# Side-chain replacements in a nanobody directed at human FRMPD2

The site on human FERM and PDZ domain-containing protein 2 (FRMPD2) poses a mixed chemical problem. A strand offers backbone hydrogen bonds, while the neighbouring helices present nonpolar, polar and charged side chains close together. A binder must fit this surface and compensate the polar groups it removes from water.

Target sequence: RDLCVVLLNGQHLEVKCDVESTVGAVFNAVTSFANLEELTYFGLAYMKSKEFFFLDSETRLCKIAPEGWREQPQKTSMNTFTLFLRIKFFVSHYGLLQHSLTRHQFYLQLRKDILEERLYCNEEILLQLGVLALQAEFGNYPKEQVESKPYFHVEDYIPASLIERMTALRVQVEVSEMHRLSSALWGEDAELKFLRVTQQLPEYGVLVHQVFSEKRRPEEEMALGICAKGVIVYEVKNNSRIAMLRFQWRETGKISTYQKKFTITSSVTGKKHTFVTDSAKTSKYLLDLCSAQHGFNAQMG

Starting nanobody sequence: EVQLVESGGGLVQPGGSLTLSCAASGFTFSGILLAWYRQAPGKKRELVAGITSGGSTYYMDSVKGRFTISRDNAKNSVYLQMNSLRAEDTAVYYCAKEDGYDIETGTHYFDYWGQGTLVTVSS

The two are predicted to dock like this:
Amino acid sequence: RDLCVVLLNGQHLEVKCDVESTVGAVFNAVTSFANLEELTYFGLAYMKSKEFFFLDSETRLCKIAPEGWREQPQKTSMNTFTLFLRIKFFVSHYGLLQHSLTRHQFYLQLRKDILEERLYCNEEILLQLGVLALQAEFGNYPKEQVESKPYFHVEDYIPASLIERMTALRVQVEVSEMHRLSSALWGEDAELKFLRVTQQLPEYGVLVHQVFSEKRRPEEEMALGICAKGVIVYEVKNNSRIAMLRFQWRETGKISTYQKKFTITSSVTGKKHTFVTDSAKTSKYLLDLCSAQHGFNAQMG
Amino acid sequence: EVQLVESGGGLVQPGGSLTLSCAASGFTFSGILLAWYRQAPGKKRELVAGITSGGSTYYMDSVKGRFTISRDNAKNSVYLQMNSLRAEDTAVYYCAKEDGYDIETGTHYFDYWGQGTLVTVSS
Repeated sequence: RDLCVVLLNGQHLEVKCDVESTVGAVFNAVTSFANLEELTYFGLAYMKSKEFFFLDSETRLCKIAPEGWREQPQKTSMNTFTLFLRIKFFVSHYGLLQHSLTRHQFYLQLRKDILEERLYCNEEILLQLGVLALQAEFGNYPKEQVESKPYFHVEDYIPASLIERMTALRVQVEVSEMHRLSSALWGEDAELKFLRVTQQLPEYGVLVHQVFSEKRRPEEEMALGICAKGVIVYEVKNNSRIAMLRFQWRETGKISTYQKKFTITSSVTGKKHTFVTDSAKTSKYLLDLCSAQHGFNAQMG
Repeated sequence: EVQLVESGGGLVQPGGSLTLSCAASGFTFSGILLAWYRQAPGKKRELVAGITSGGSTYYMDSVKGRFTISRDNAKNSVYLQMNSLRAEDTAVYYCAKEDGYDIETGTHYFDYWGQGTLVTVSS
């Protein structure tokens, strides 16, 4: 059987596996292919409704595969099974990562999350990050590009929403000028500065999932951000999210689920905060994600 | 509404075997962590074995290699195969389902329990 794994560099890796294969077997094959040694930060995820859901290593592929994948081994064009290699656990400082290849994967995911607007920051920082990505790929401003001709596609470095607000021409001019005036920085050094900037963002390492208020109000979409430090509760309006509550793990007593409901109990106030998810499976996933992130936080110490 | 019904307990000789079963209803069985606990007379209830939705298992040290937990999601059932039984395995065995995660202890907790099934290993 064939499945596709999308790597952080954009490569689509075709993995041959048995119907009885586990997610763990695929993970091992993919990380071996990518020469990754620091495996604890990574996982395989599937995408549902623009959100990534990480899979346990013991999960059998047949339990998550699209309909017909098991029965039709030679019709791969009809039954595409796609997983994603993603970072699940984000270190507080890139210096904790021992290998340059691991830091490169963090850079690739953070850059992708910026471009795809999963990770938000202000306009000034977005432009700075775009220049750092240019420097990582091209190094110094090209001397032969002294005219106003573009040497890069703005959409590869700057999120679409900012391009729309500033126009493509304005973005090209601003990024080019910032690149021209930047100090010499290339390759890994530019990537490290990118990591340094992004690790300071409020939503760095935050895994965001849609939920809804238990108090039924029209258009009251919410989100939970789950990360090493705790849980963030967002109100979502007009495709924008605003942090309403923050629970550090030390301020959190218990996390519980019942059917589609997910509940956080504050250890400080004793108050319960309940959210509705789309399924019992999702509420259980969020509980497990909290357990995993809490455990990661304790290990970082 | 949540029901967990244990069966399969009984009297057995040391070295013998038993299979415990637990039938579950009233909740979405798939995706839930399930466990067997036991309580010997005068002792605290202790975790014996656990199994995730994906089939990963955990065993307390004293039963490792002798007990096997398994689940059948189609039948909403969890099983405990107990081999090489010893007198110290004598207890009431309870089936339990996961309810949440306690941050202070760093452990999953189980508030919903069956009535239990008695296992007696006579020597």

Every structure and binding effect described here is a computational prediction, not a measurement. Numbering runs sequentially along each chain and follows no antibody scheme.

The starting nanobody engages mainly through CDR3, where Asp99, Tyr101 and Ile103 form backbone hydrogen bonds with target Thr257, Ile255 and Gly253, respectively. Binder Glu98 forms a salt bridge with target Lys284. Each candidate carries replacements in the nanobody and is compared with the current lead from which it is made, initially the starting design.

## 1. His108Ser

His108Ser, in CDR3, leaves the ranking about level and is not carried forward. Histidine hydrogen-bonds to target Ser291, whereas the shorter serine finds no lasting partner. Binder Tyr101 and Asp102 also lose their packing against target Leu287 and Lys254, respectively. The histidine's hydrogen bond therefore appears to contribute little.

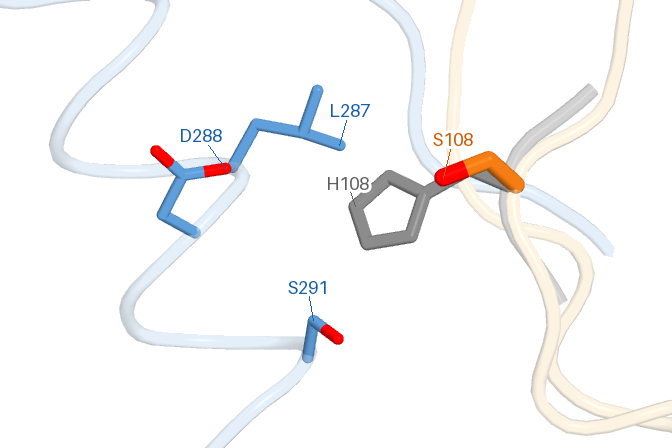
His108Ser near target Leu287, Asp288 and Ser291, with the old side chain gray, the new one orange and target residues blue. Throughout, dashed lines are the polar contacts of just the one model drawn; the text goes by what most predictions agree on, which may be fewer bonds.

## 2. Tyr101Asn

With Tyr101Asn in CDR3, the candidate underperforms in silico, and tyrosine stays. Besides its backbone bond, tyrosine rests against target Leu287, Ser291 and His294 and hydrogen-bonds to His294. Asparagine is probably too small to cover this helical surface, but the model cannot place the candidate reliably, so its contacts are unknown.

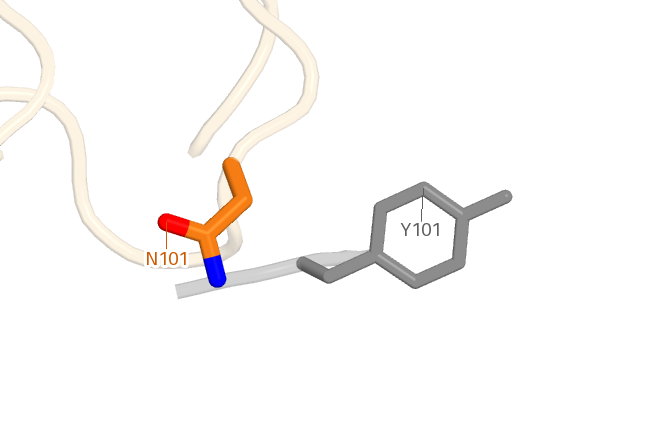
Tyr101Asn, with the previous binder superimposed on the new pose.

## 3. Gly31Asp and His108Tyr

Gly31Asp in CDR1 and His108Tyr in CDR3 together rank far higher, and this candidate becomes the current lead. Glycine only grazes target Lys284, while aspartate lies against target Lys281, a plausible partner for an acidic group. Tyrosine exchanges the hydrogen bond to target Ser291 for one to Asp288 and lays its ring against Leu287 and Ser291. Its longer reach may suit this helix, but the gain cannot be assigned to either replacement alone.

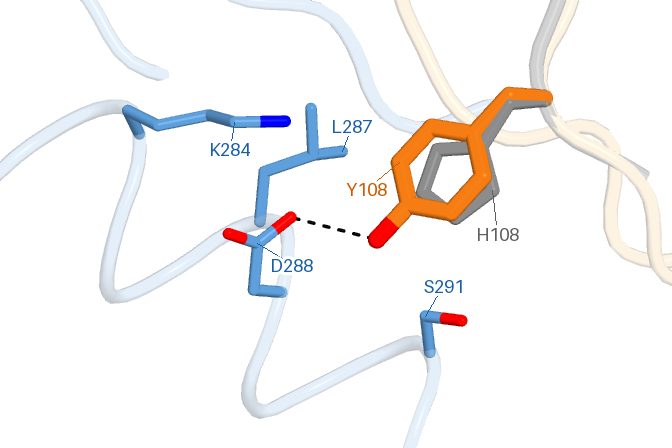
His108Tyr beside target Lys284, Leu287, Asp288 and Ser291.

## 4. Asp99Ser

Asp99Ser, in CDR3, is predicted to improve binding and joins the current lead. Both residues make the same backbone hydrogen bond with target Thr257, so the contacts do not explain the gain. One possibility is that a neutral side chain costs less than a carboxylate to withdraw partly from water.

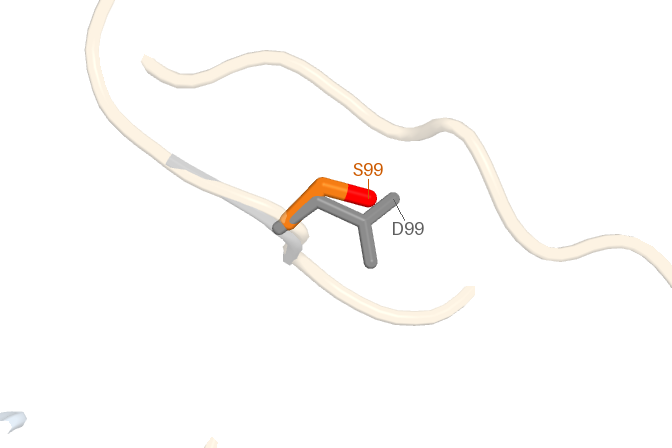
Close-up of Asp99Ser in the binder.

## 5. Ile32Ala

The CDR1 replacement Ile32Ala comes out neither ahead nor behind in the prediction and is set aside. Isoleucine has no persistent target contact, and alanine only brushes target Lys284. Elsewhere, the backbone of binder Ser30 gains a hydrogen bond to target Lys63, while binder Tyr101 loses its packing with target Leu287, among other shifts. The bulk of isoleucine seems to add little here.

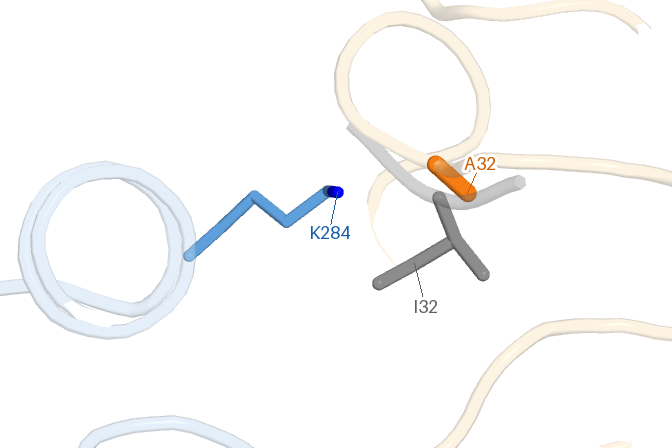
Ile32Ala next to target Lys284.

## 6. Ile103Asn

Ile103Asn, in CDR3, makes the nanobody far less likely to bind, by the model, so isoleucine remains. Isoleucine nestles among target Trp249, Thr252, Gly253 and His294. Asparagine keeps the backbone bond to Gly253 and adds hydrogen bonds to Thr252, but packs against Thr252 alone. The added polar bonds apparently fail to repay the lost packing, which includes both aromatic residues. Binder Asp31 also trades target Lys281 for a salt bridge with target Lys63.

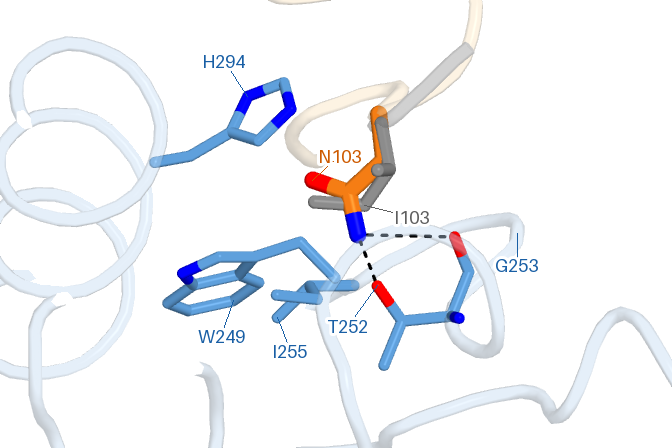
Ile103Asn among target Trp249, Thr252, Gly253, Ile255 and His294.

## 7. Ile32Tyr

The candidate carrying Ile32Tyr ranks slightly higher and becomes the current lead. Where isoleucine makes no stable contact, tyrosine reaches from CDR1 to target Lys284, although binder Asp31 loses its contact with target Lys281. An aromatic ring can lie along the methylene chain of lysine, which may account for the small gain.

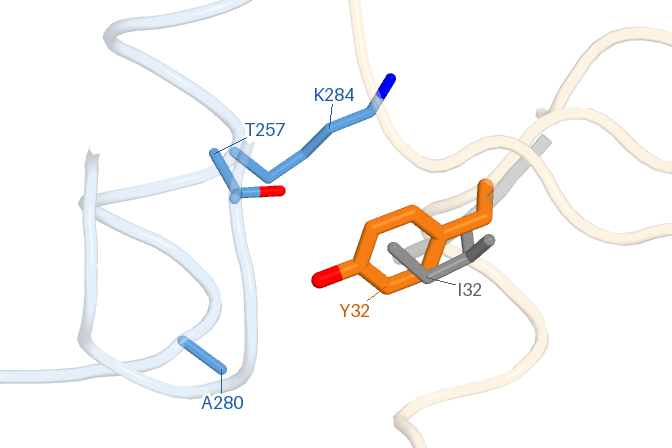
Ile32Tyr with target Thr257, Ala280 and Lys284.

## 8. Leu33His

Predicted binding is essentially unchanged by Leu33His in CDR1, and the current lead keeps leucine. Both side chains make only glancing contact with target Lys284. A salt bridge appears between binder Asp31 and target Lys63, without evident benefit.

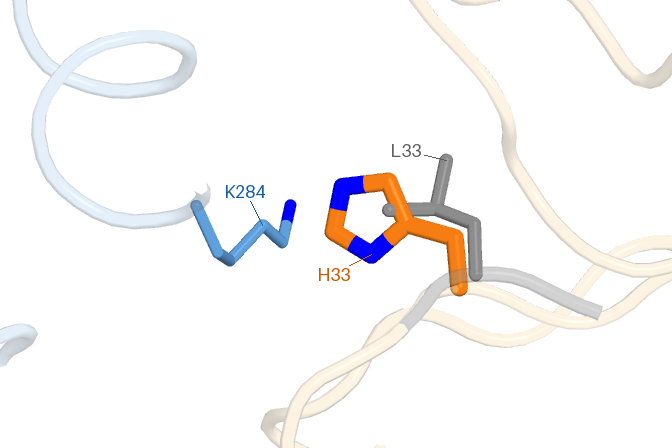
Leu33His near target Lys284.

## 9. Leu33Lys

Leu33Lys performs on a par with the current lead in silico and is not adopted. In place of leucine's marginal contact, lysine brings a positive charge near target Lys284. The backbone of binder Gly54 gains a hydrogen bond to target Glu58, and binder Tyr101 loses its packing with target Leu287. Any repulsion between the lysines seems small or offset.

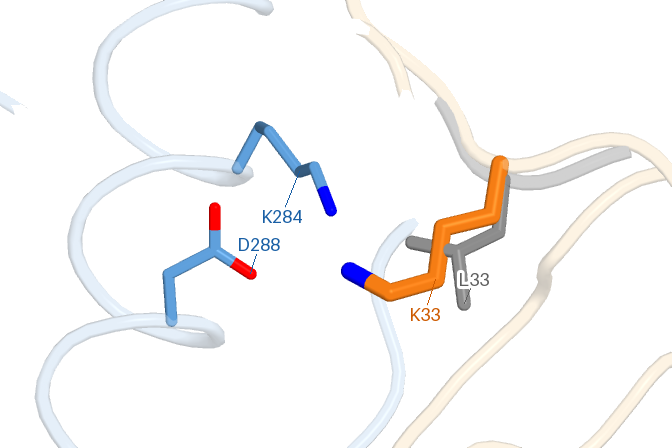
Leu33Lys near target Lys284 and Asp288.

## 10. Ile103Thr

With Ile103Thr, the candidate ranks about the same, and isoleucine is retained. Threonine gives up much of isoleucine's packing but keeps the contact with target His294 and the backbone bond to Gly253. It adds hydrogen bonds to target Trp249, Thr252, Gly253 and His294. Unlike asparagine, it is β-branched and has a methyl group, so it may preserve enough of isoleucine's shape for polar bonds to make up the difference.

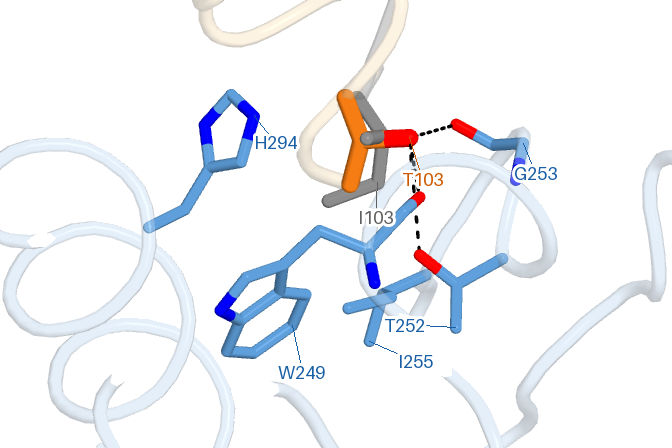
Ile103Thr among target Trp249, Thr252, Gly253, Ile255 and His294.

## 11. Leu33Arg

Leu33Arg comes out ahead in the prediction and enters the current lead. Leucine scarcely reaches target Lys284, and arginine places a like charge near it, which would ordinarily be unfavorable. Lysine does the same without a gain, so the contacts leave this result unexplained.

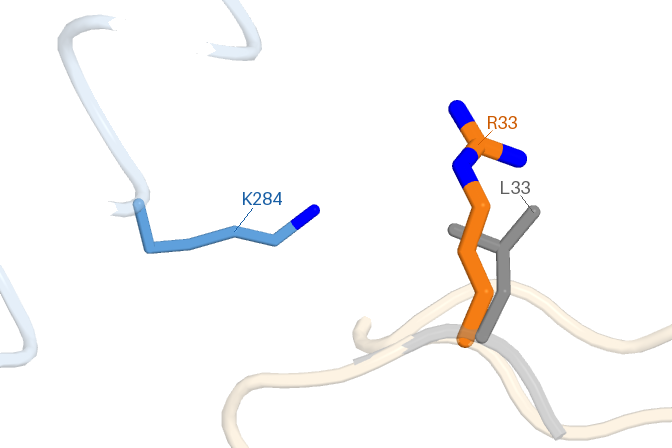
Leu33Arg near target Lys284.

## 12. Tyr101Thr

Tyr101Thr is predicted to impair binding severely and is not kept. Threonine preserves the backbone bond to target Ile255 but loses all of tyrosine's contacts with Leu287, Ser291 and His294. Nearby, binder Glu98 and Asp102 stop packing against target Lys284 and Lys254, respectively, and the contacts of binder Ile103 rearrange. Together with Tyr101Asn, this suggests that the position needs the large phenolic side chain.

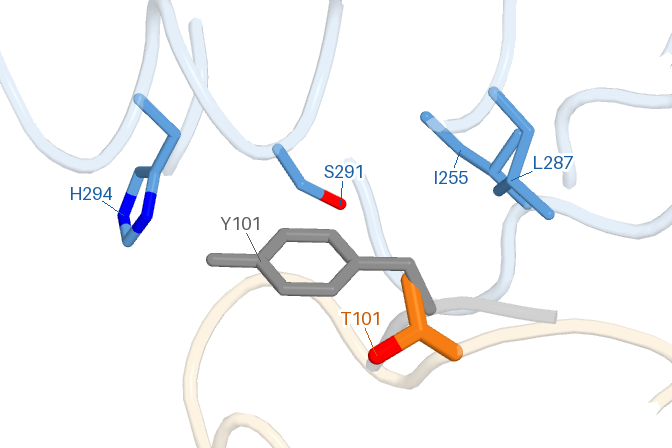
Tyr101Thr with target Ile255, Leu287, Ser291 and His294.

## 13. Ser56Glu

The ranking hardly moves with Ser56Glu in CDR2, so serine stays. In the current lead, serine only skims target Glu58, and glutamate makes no sustained contact. Binder Arg33 also no longer sits close to target Lys284. The added carboxylate probably remains in solvent, where it costs little.

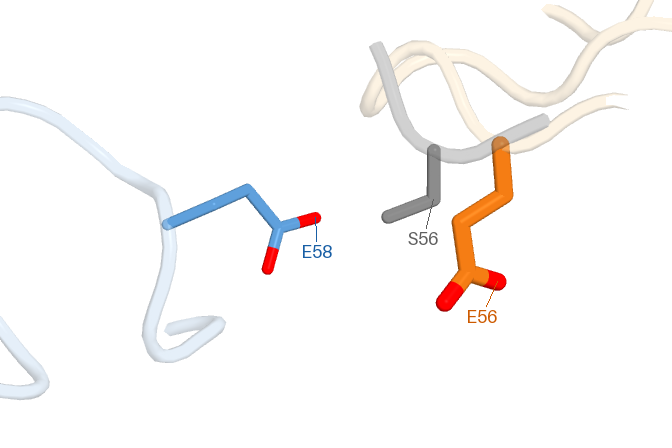
Ser56Glu near target Glu58.

## 14. Thr52Arg and Ser99Tyr

Combining Thr52Arg in CDR2 with Ser99Tyr in CDR3 gives a candidate that ranks lower, and neither replacement is carried forward. Binder Thr52 has no consistent partner in the current lead, whereas arginine lies against target Glu58. Tyrosine keeps the backbone bond to target Thr257 and adds packing against Ser256. The backbone of binder Ser56 also gains a hydrogen bond to target Glu58. These added contacts do not explain the decline, and either replacement, or both, could be responsible.

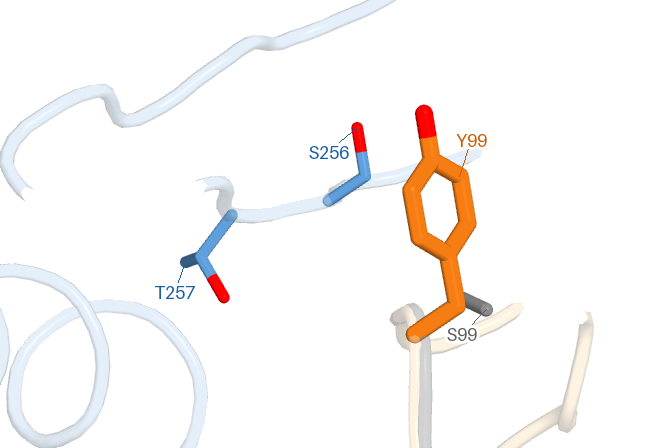
Ser99Tyr beside target Ser256 and Thr257.

## The highest-ranked design and the preferences of the site

The best design carries Gly31Asp, Ile32Tyr, Leu33Arg, Asp99Ser and His108Tyr. It ranks far above the starting nanobody, and its interface is predicted with confidence.

Final nanobody sequence: EVQLVESGGGLVQPGGSLTLSCAASGFTFSDYRLAWYRQAPGKKRELVAGITSGGSTYYMDSVKGRFTISRDNAKNSVYLQMNSLRAEDTAVYYCAKESGYDIETGTYYFDYWGQGTLVTVSS

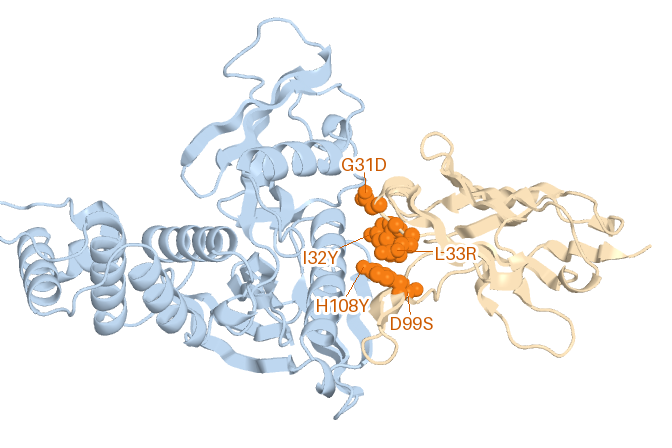
The final complex, with the target pale blue, the binder pale orange and side chains that differ from the start shown as orange spheres.

The predictions favor a CDR3 whose backbone pairs with target Gly253, Ile255 and Thr257 while its side chains cover the adjacent helices. Binder positions 101 and 103 are the most sensitive of those varied. Position 101 favors tyrosine, and position 103 a β-branched residue, either isoleucine or threonine. Serine is preferred to aspartate at position 99. Binder Tyr108 is favored together with Asp31, although only the tyrosine holds target contacts in the final model.

Around target Lys284, which keeps its salt bridge with binder Glu98, the predictions slightly favor tyrosine at binder position 32 and, for unclear reasons, favor arginine at position 33. They argue against small polar residues at 101, asparagine at 103, and the pairing of Arg52 with Tyr99. Extra hydrogen bonds or contacts do not by themselves improve predicted binding at this site.